A tryptophan in a loop, beside a stretch of β-strands carrying both hydrophobic and charged side chains, marks the binding site on this DUF2283 domain-containing protein from Rhodoferax sp. The binder is a helical minibinder of 77 residues. All structures and binding outcomes here come from computation, and none has been measured.

Target sequence: MNIAYDKATDSLYIHLGDCASVASDEVTDGVVLDFDASGTLVGLDVQQAGQRVDVNNLAVQSNYAEQDDILHLRMSDKPITREVSRDWNTHIGYAADGTIVEIVLLDAKRMHRSRMVSGSHHA

Starting binder: NRFREKAEEILERYFSELSGLPEYLQRVIFFLVVRLLETKDSDPEEFERAYEALSRILSQRYSEDFVARFFEDVLSQ

The binder's second helix lies across the target's strands, while its third runs from target Trp88 to the helical residues Gln67 and Asp68. Every mutation is in the binder, and each mutant is built on and compared with the baseline, the best design so far.

Arg27His alters a second-helix arginine that forms salt bridges with target Glu83 and Glu102, despite the like charge of target Arg74 nearby. Predicted binding is reduced. The histidine packs against Glu102 and hydrogen-bonds to it but loses Glu83, so a shorter, mostly neutral side chain seems a poorer match for this acidic patch.

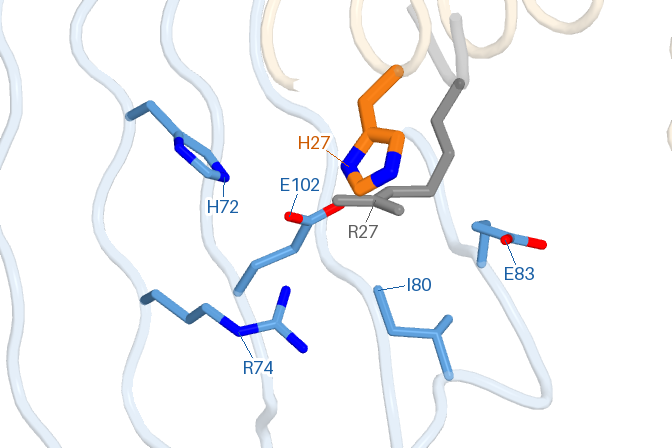
Arg27His near target Arg74, Glu83 and Glu102, with the old side chain in gray, the new one in orange and target residues in blue. The close-ups each come from a single predicted structure, whose polar contacts are dashed; the text follows the consensus of the predictions, so the two can differ.

Phe31Asn/Arg49Ile replaces a second-helix ring resting on target Glu83, Ser85 and His91, and a third-helix arginine lying against Trp88. The pair is predicted to be damaging. Asn31 hydrogen-bonds to His91 and Ile49 still touches Trp88, but binder Glu46 loses its hold on that tryptophan. Either mutation could be responsible.

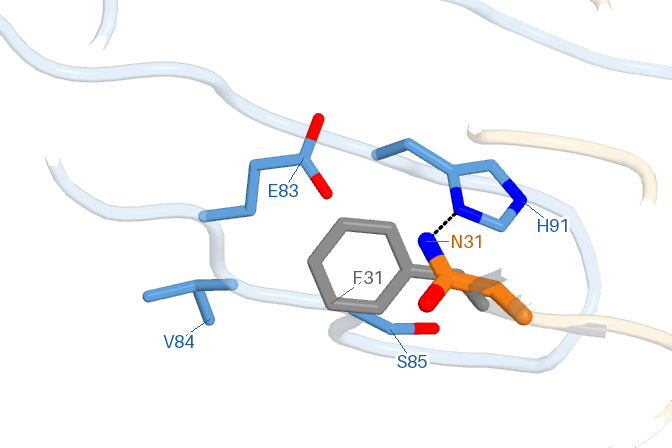
Phe31Asn beside target Glu83, Ser85 and His91.

Tyr24Ala removes a second-helix ring that packs against target His72 and Val104. This lowers predicted binding. Alanine makes no stable contact with the target, which suggests that the tyrosine usefully covers this part of the strands.

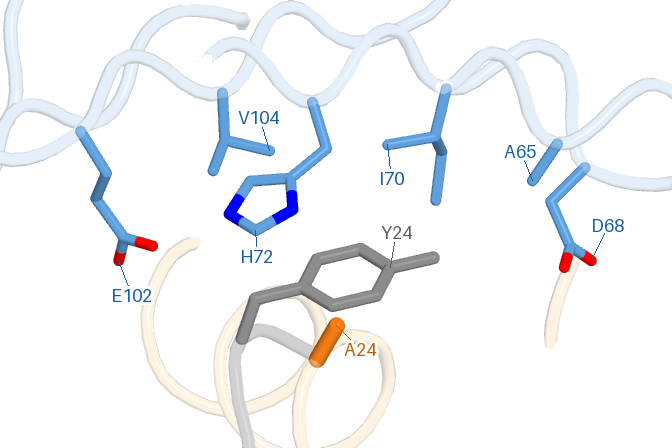
Tyr24Ala with target Ile70, His72 and Val104.

Arg49Ile/Gln60Tyr changes two third-helix residues, which touch target Trp88 and Gln67 respectively. Predicted binding is again reduced. Both replacements keep those partners, but binder Glu46 comes away from Trp88, as in the earlier mutant containing Ile49. That casts suspicion on the isoleucine without clearing the tyrosine.

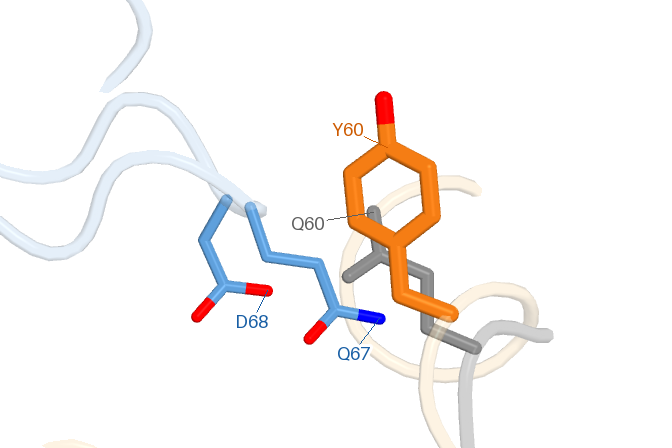
Gln60Tyr next to target Gln67 and Asp68.

Glu46Asp shortens a third-helix side chain that packs on target Trp88 and hydrogen-bonds to its backbone. The mutation is predicted to be tolerated, and the baseline stays as it is. Aspartate only grazes Trp88, so the glutamate's contacts apparently add little, and their loss alone is unlikely to explain the Ile49 mutants.

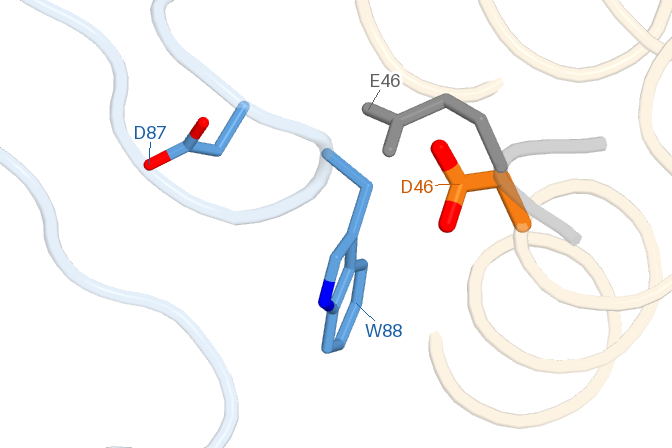
Glu46Asp by target Asp87 and Trp88.

Arg27His/Leu32Phe combines the histidine in place of the salt-bridging arginine with a change to the second-helix leucine that meets target Leu106. Predicted binding is greatly reduced, and no reliable bound arrangement emerges. Since His27 alone costs less, the phenylalanine probably adds harm, perhaps by crowding the interface.

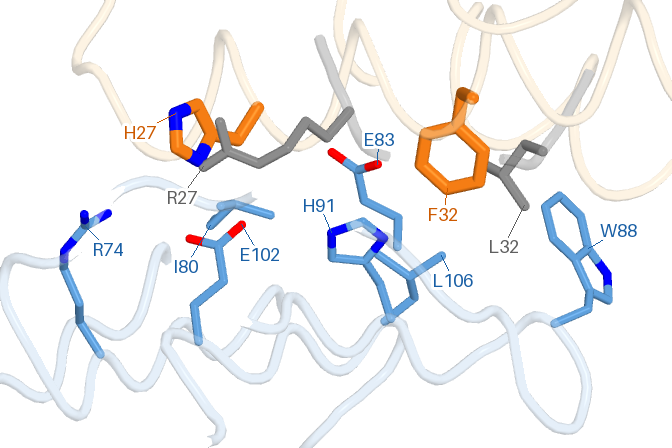
Arg27His/Leu32Phe with target Glu83, Trp88, Glu102 and Leu106.

Gln60Asn trims a methylene from the glutamine that rests against target Gln67. Predicted binding is improved, and this mutant becomes the baseline. Asparagine keeps the packing and adds hydrogen bonds to the Gln67 backbone and to Asp68, while binder Ile57 also reaches Asp68. The shorter chain appears to hold its amide at a better distance from these polar groups.

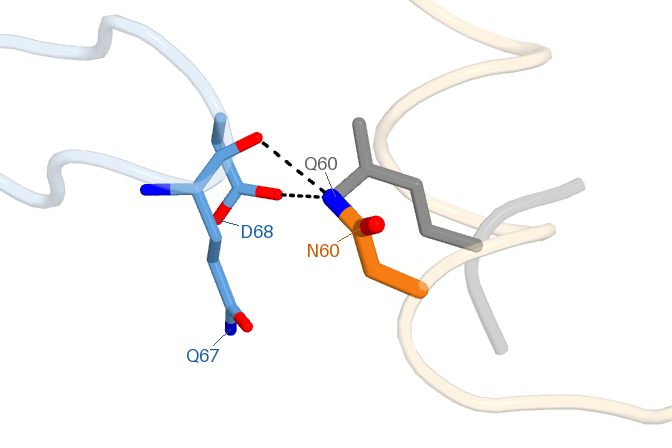
Gln60Asn alongside target Gln67 and Asp68.

Tyr24Glu/Leu32Ile swaps the ring on target His72 for an acid, and the leucine on target Leu106 for its isomer. Together they are predicted to be damaging. Ile32 still packs on Leu106, whereas Glu24 hardly reaches His72. Loss of the ring is the likelier cause, given the alanine result.

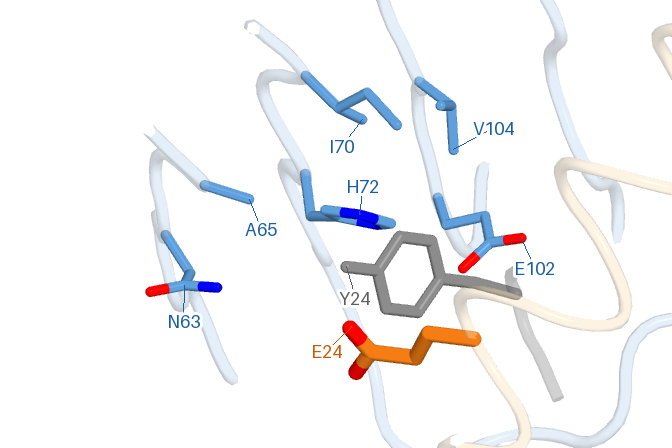
Tyr24Glu among target Ile70, His72, Glu102 and Val104.

Arg27Tyr puts a phenol in place of the arginine, which in this baseline packs on target Glu83 and pairs with Glu102. Predicted binding drops. Tyrosine packs against Glu83 and hydrogen-bonds to it, but that apparently does not make up for leaving Glu102 without its partner.

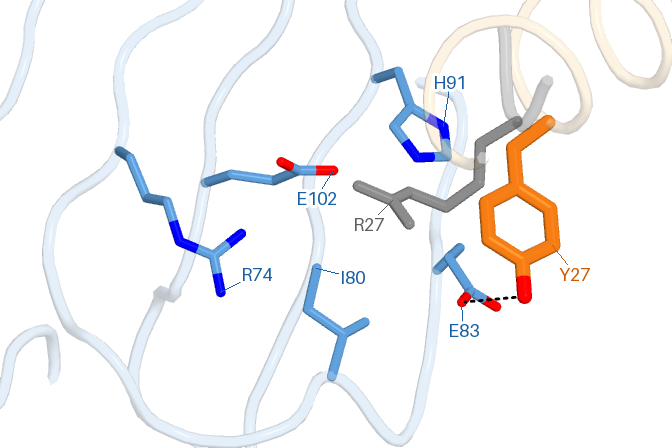
Arg27Tyr near target Arg74, Glu83 and Glu102.

Tyr24Pro/Phe31Pro replaces the rings that contact target His72 and, further along, Glu83 and His91. The combination is predicted to be severely damaging, and the binder can no longer be placed with confidence. Proline lacks the backbone NH needed for helical hydrogen bonding, so these substitutions may distort the second helix as well as strip its contacts.

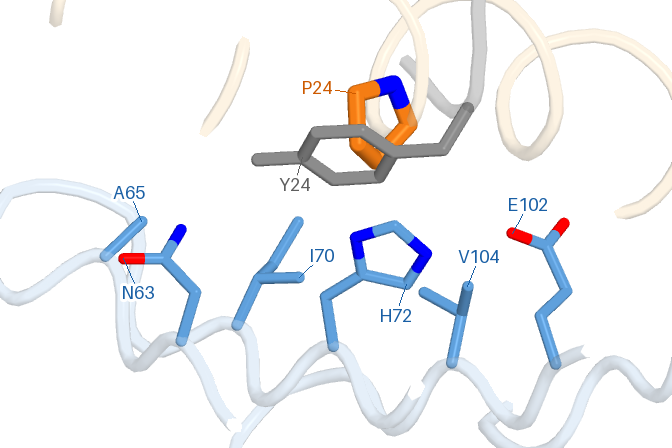
Tyr24Pro with target Ile70, His72 and Val104.

Leu32Ile, on its own, moves the branch point of the side chain touching target Leu106. Predicted binding is essentially unchanged, and the leucine is kept. Isoleucine makes the same contact with the same volume. This also points to Glu24 as the harmful half of Tyr24Glu/Leu32Ile.

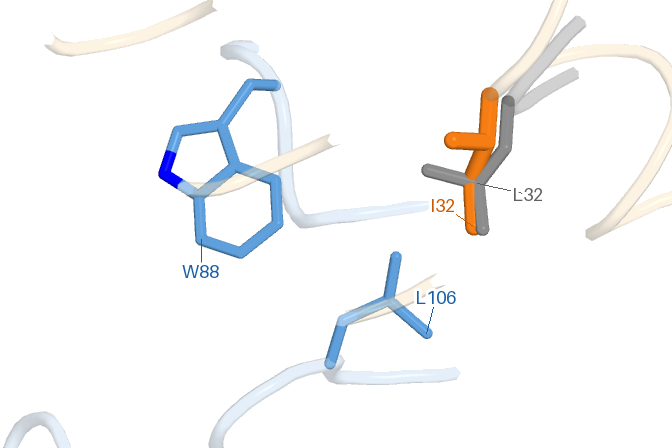
Leu32Ile beside target Trp88 and Leu106.

Glu46Gln/Arg49Gly removes the charges from two residues that pack against target Trp88. The pair is predicted to be advantageous, and both mutations enter the baseline. Gln46 hydrogen-bonds to target Asp87 and the Trp88 backbone, and binder Arg35 gains contact with Asp87, while Gly49 scarcely meets the tryptophan. A neutral amide plausibly suits Asp87 better than another acid does, and glycine may make room, but their contributions cannot be separated.

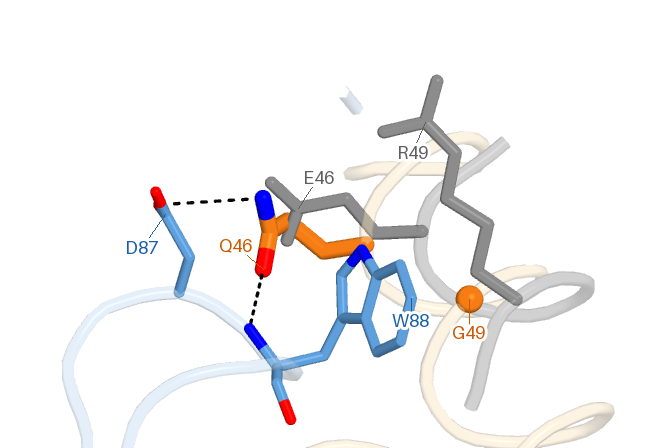
Glu46Gln/Arg49Gly at target Asp87 and Trp88.

Phe31Ala cuts the ring lying on target Glu83, Ser85 and His91 down to a methyl group. Predicted binding is improved, and the alanine is carried forward. It only brushes Ser85 and His91, so new contacts do not explain the gain. A small, helix-favoring residue may simply fit this polar surface more easily than a bulky hydrophobic ring.

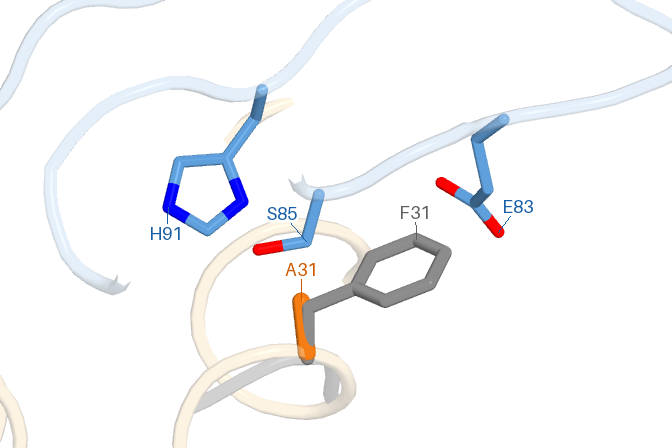
Phe31Ala facing target Glu83, Ser85 and His91.

Leu32Met lengthens a side chain that now touches both target Trp88 and Leu106. This is predicted to be damaging. Methionine keeps both partners and reaches His91 too, so the contacts offer no obvious cause. The position may prefer a compact, branched shape, which would fit the isoleucine and phenylalanine results.

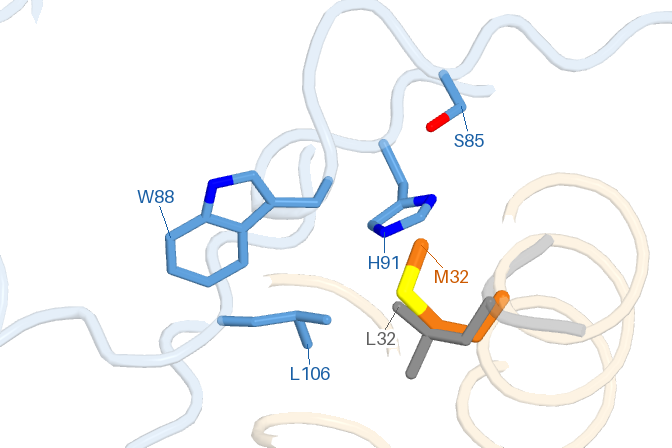
Leu32Met with target Trp88, His91 and Leu106.

Arg35Ile replaces a second-helix arginine that hydrogen-bonds to the side chain and backbone of target Ser85 and packs on Asp87 and Trp88. The mutation is predicted to be advantageous and joins the baseline. Isoleucine retains only the Trp88 contact. Nonpolar packing on the indole may be worth more than hydrogen bonds that must compete with water and restrain a long, flexible chain.

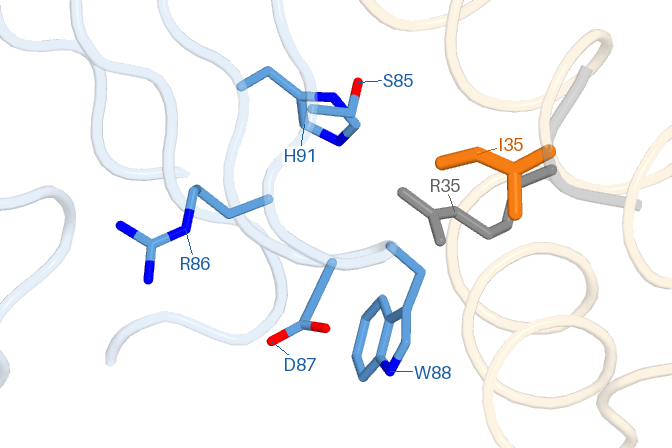
Arg35Ile by target Ser85, Asp87 and Trp88.

Ile35Thr/Arg61His changes that isoleucine on target Trp88 together with a third-helix arginine that forms a salt bridge with target Asp68. Predicted binding is reduced. Thr35 has no lasting target contact, and His61 packs against Asp68 with a hydrogen bond in place of the salt bridge. Either loss could account for the decline.

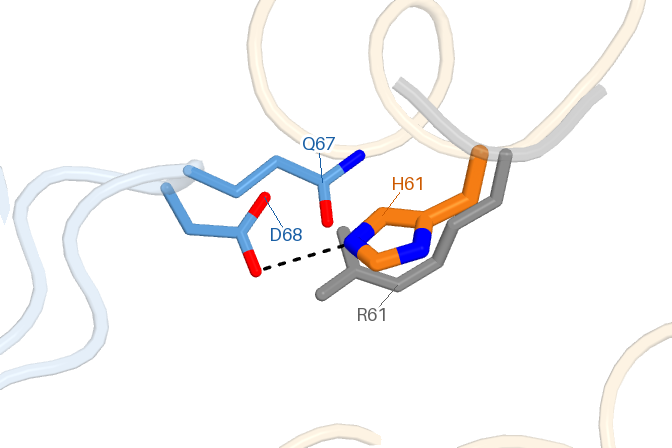
Arg61His next to target Gln67 and Asp68.

Arg27Lys exchanges one base for another where the arginine packs on target Ile80 and Glu83 and pairs with Glu102. Predicted binding falls. Lysine forms salt bridges with both glutamates but loses Ile80. Positive charge alone is apparently insufficient, and arginine's reach and flat guanidinium group may matter too.

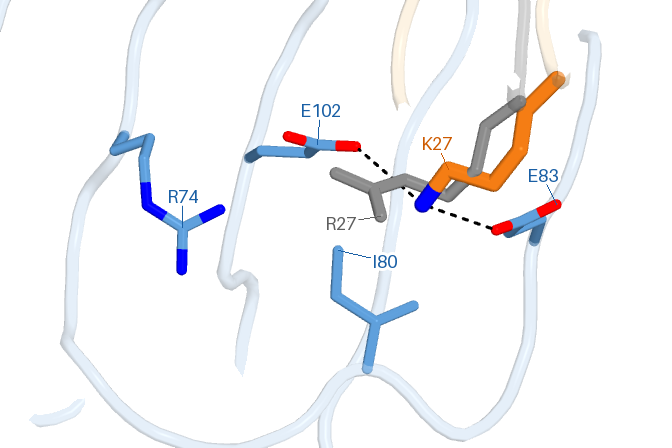
Arg27Lys among target Ile80, Glu83 and Glu102.

Arg27Trp/Arg56Phe replaces the same arginine and another, on the third helix, that packs on target Asp68 and pairs with Asp107 near the like-charged Arg110. The double mutant is predicted to be damaging. Trp27 spreads over target Glu83, His91, Ile92, Glu102 and Val104, and Phe56 stays on Asp68. Both salt bridges disappear, however, as does the hydrogen bond from binder Gln46 to target Asp87. Broader packing seems not to repay these losses, though neither mutation can be singled out.

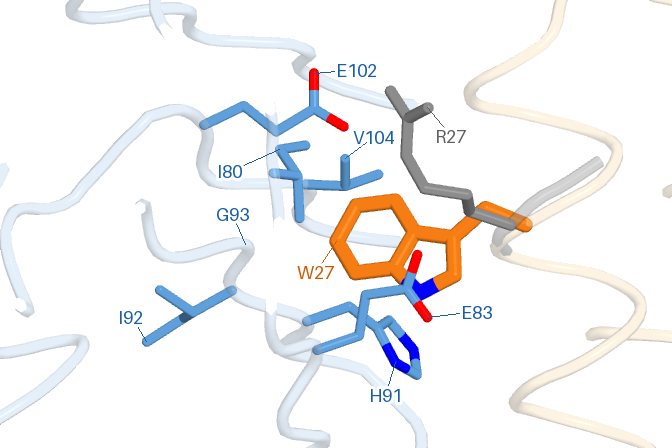
Arg27Trp with target Glu83, His91, Ile92, Glu102 and Val104.

The best design overall carries Phe31Ala/Arg35Ile/Glu46Gln/Arg49Gly/Gln60Asn. Its predicted binding is greatly improved over the start, and its interface is modelled with confidence.

Final binder: NRFREKAEEILERYFSELSGLPEYLQRVIFALVVILLETKDSDPEQFEGAYEALSRILSNRYSEDFVARFFEDVLSQ

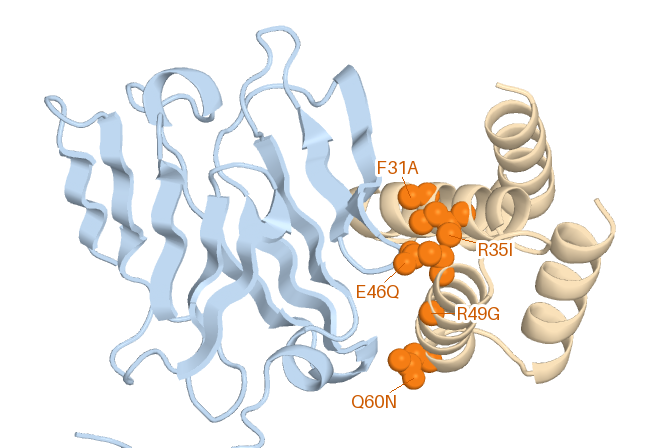
The whole final complex, with the target in pale blue, the binder in pale orange and the side chains that differ from the start as orange spheres.

For this target, the predictions favor a ring at binder position 24, with Tyr24 covering target His72 and Val104, and specifically arginine at 27, spanning Ile80, Glu83 and Glu102. They favor leucine or isoleucine at 32 against target Leu106, isoleucine at 35 against Trp88, and a small alanine at 31. Short and neutral is the preference at 60, where asparagine hydrogen-bonds to target Gln67 and Asp68. Beside the Trp88 loop, Gln46 and Gly49 are supported as a pair.

Binder Val28, Ala53 and Ile57 supply further nonpolar packing but are untested. Arg56 and Arg61, which pair with target Asp107 and Asp68, are reasonable to keep, although they are changed only in double mutants. The predictions argue against losing the ring at 24, replacing Arg27, putting a longer or bulkier residue at 32, and placing prolines in the second helix. They also warn against judging a side chain by how much it touches, since here some that touch more fare worse and some that touch less fare better.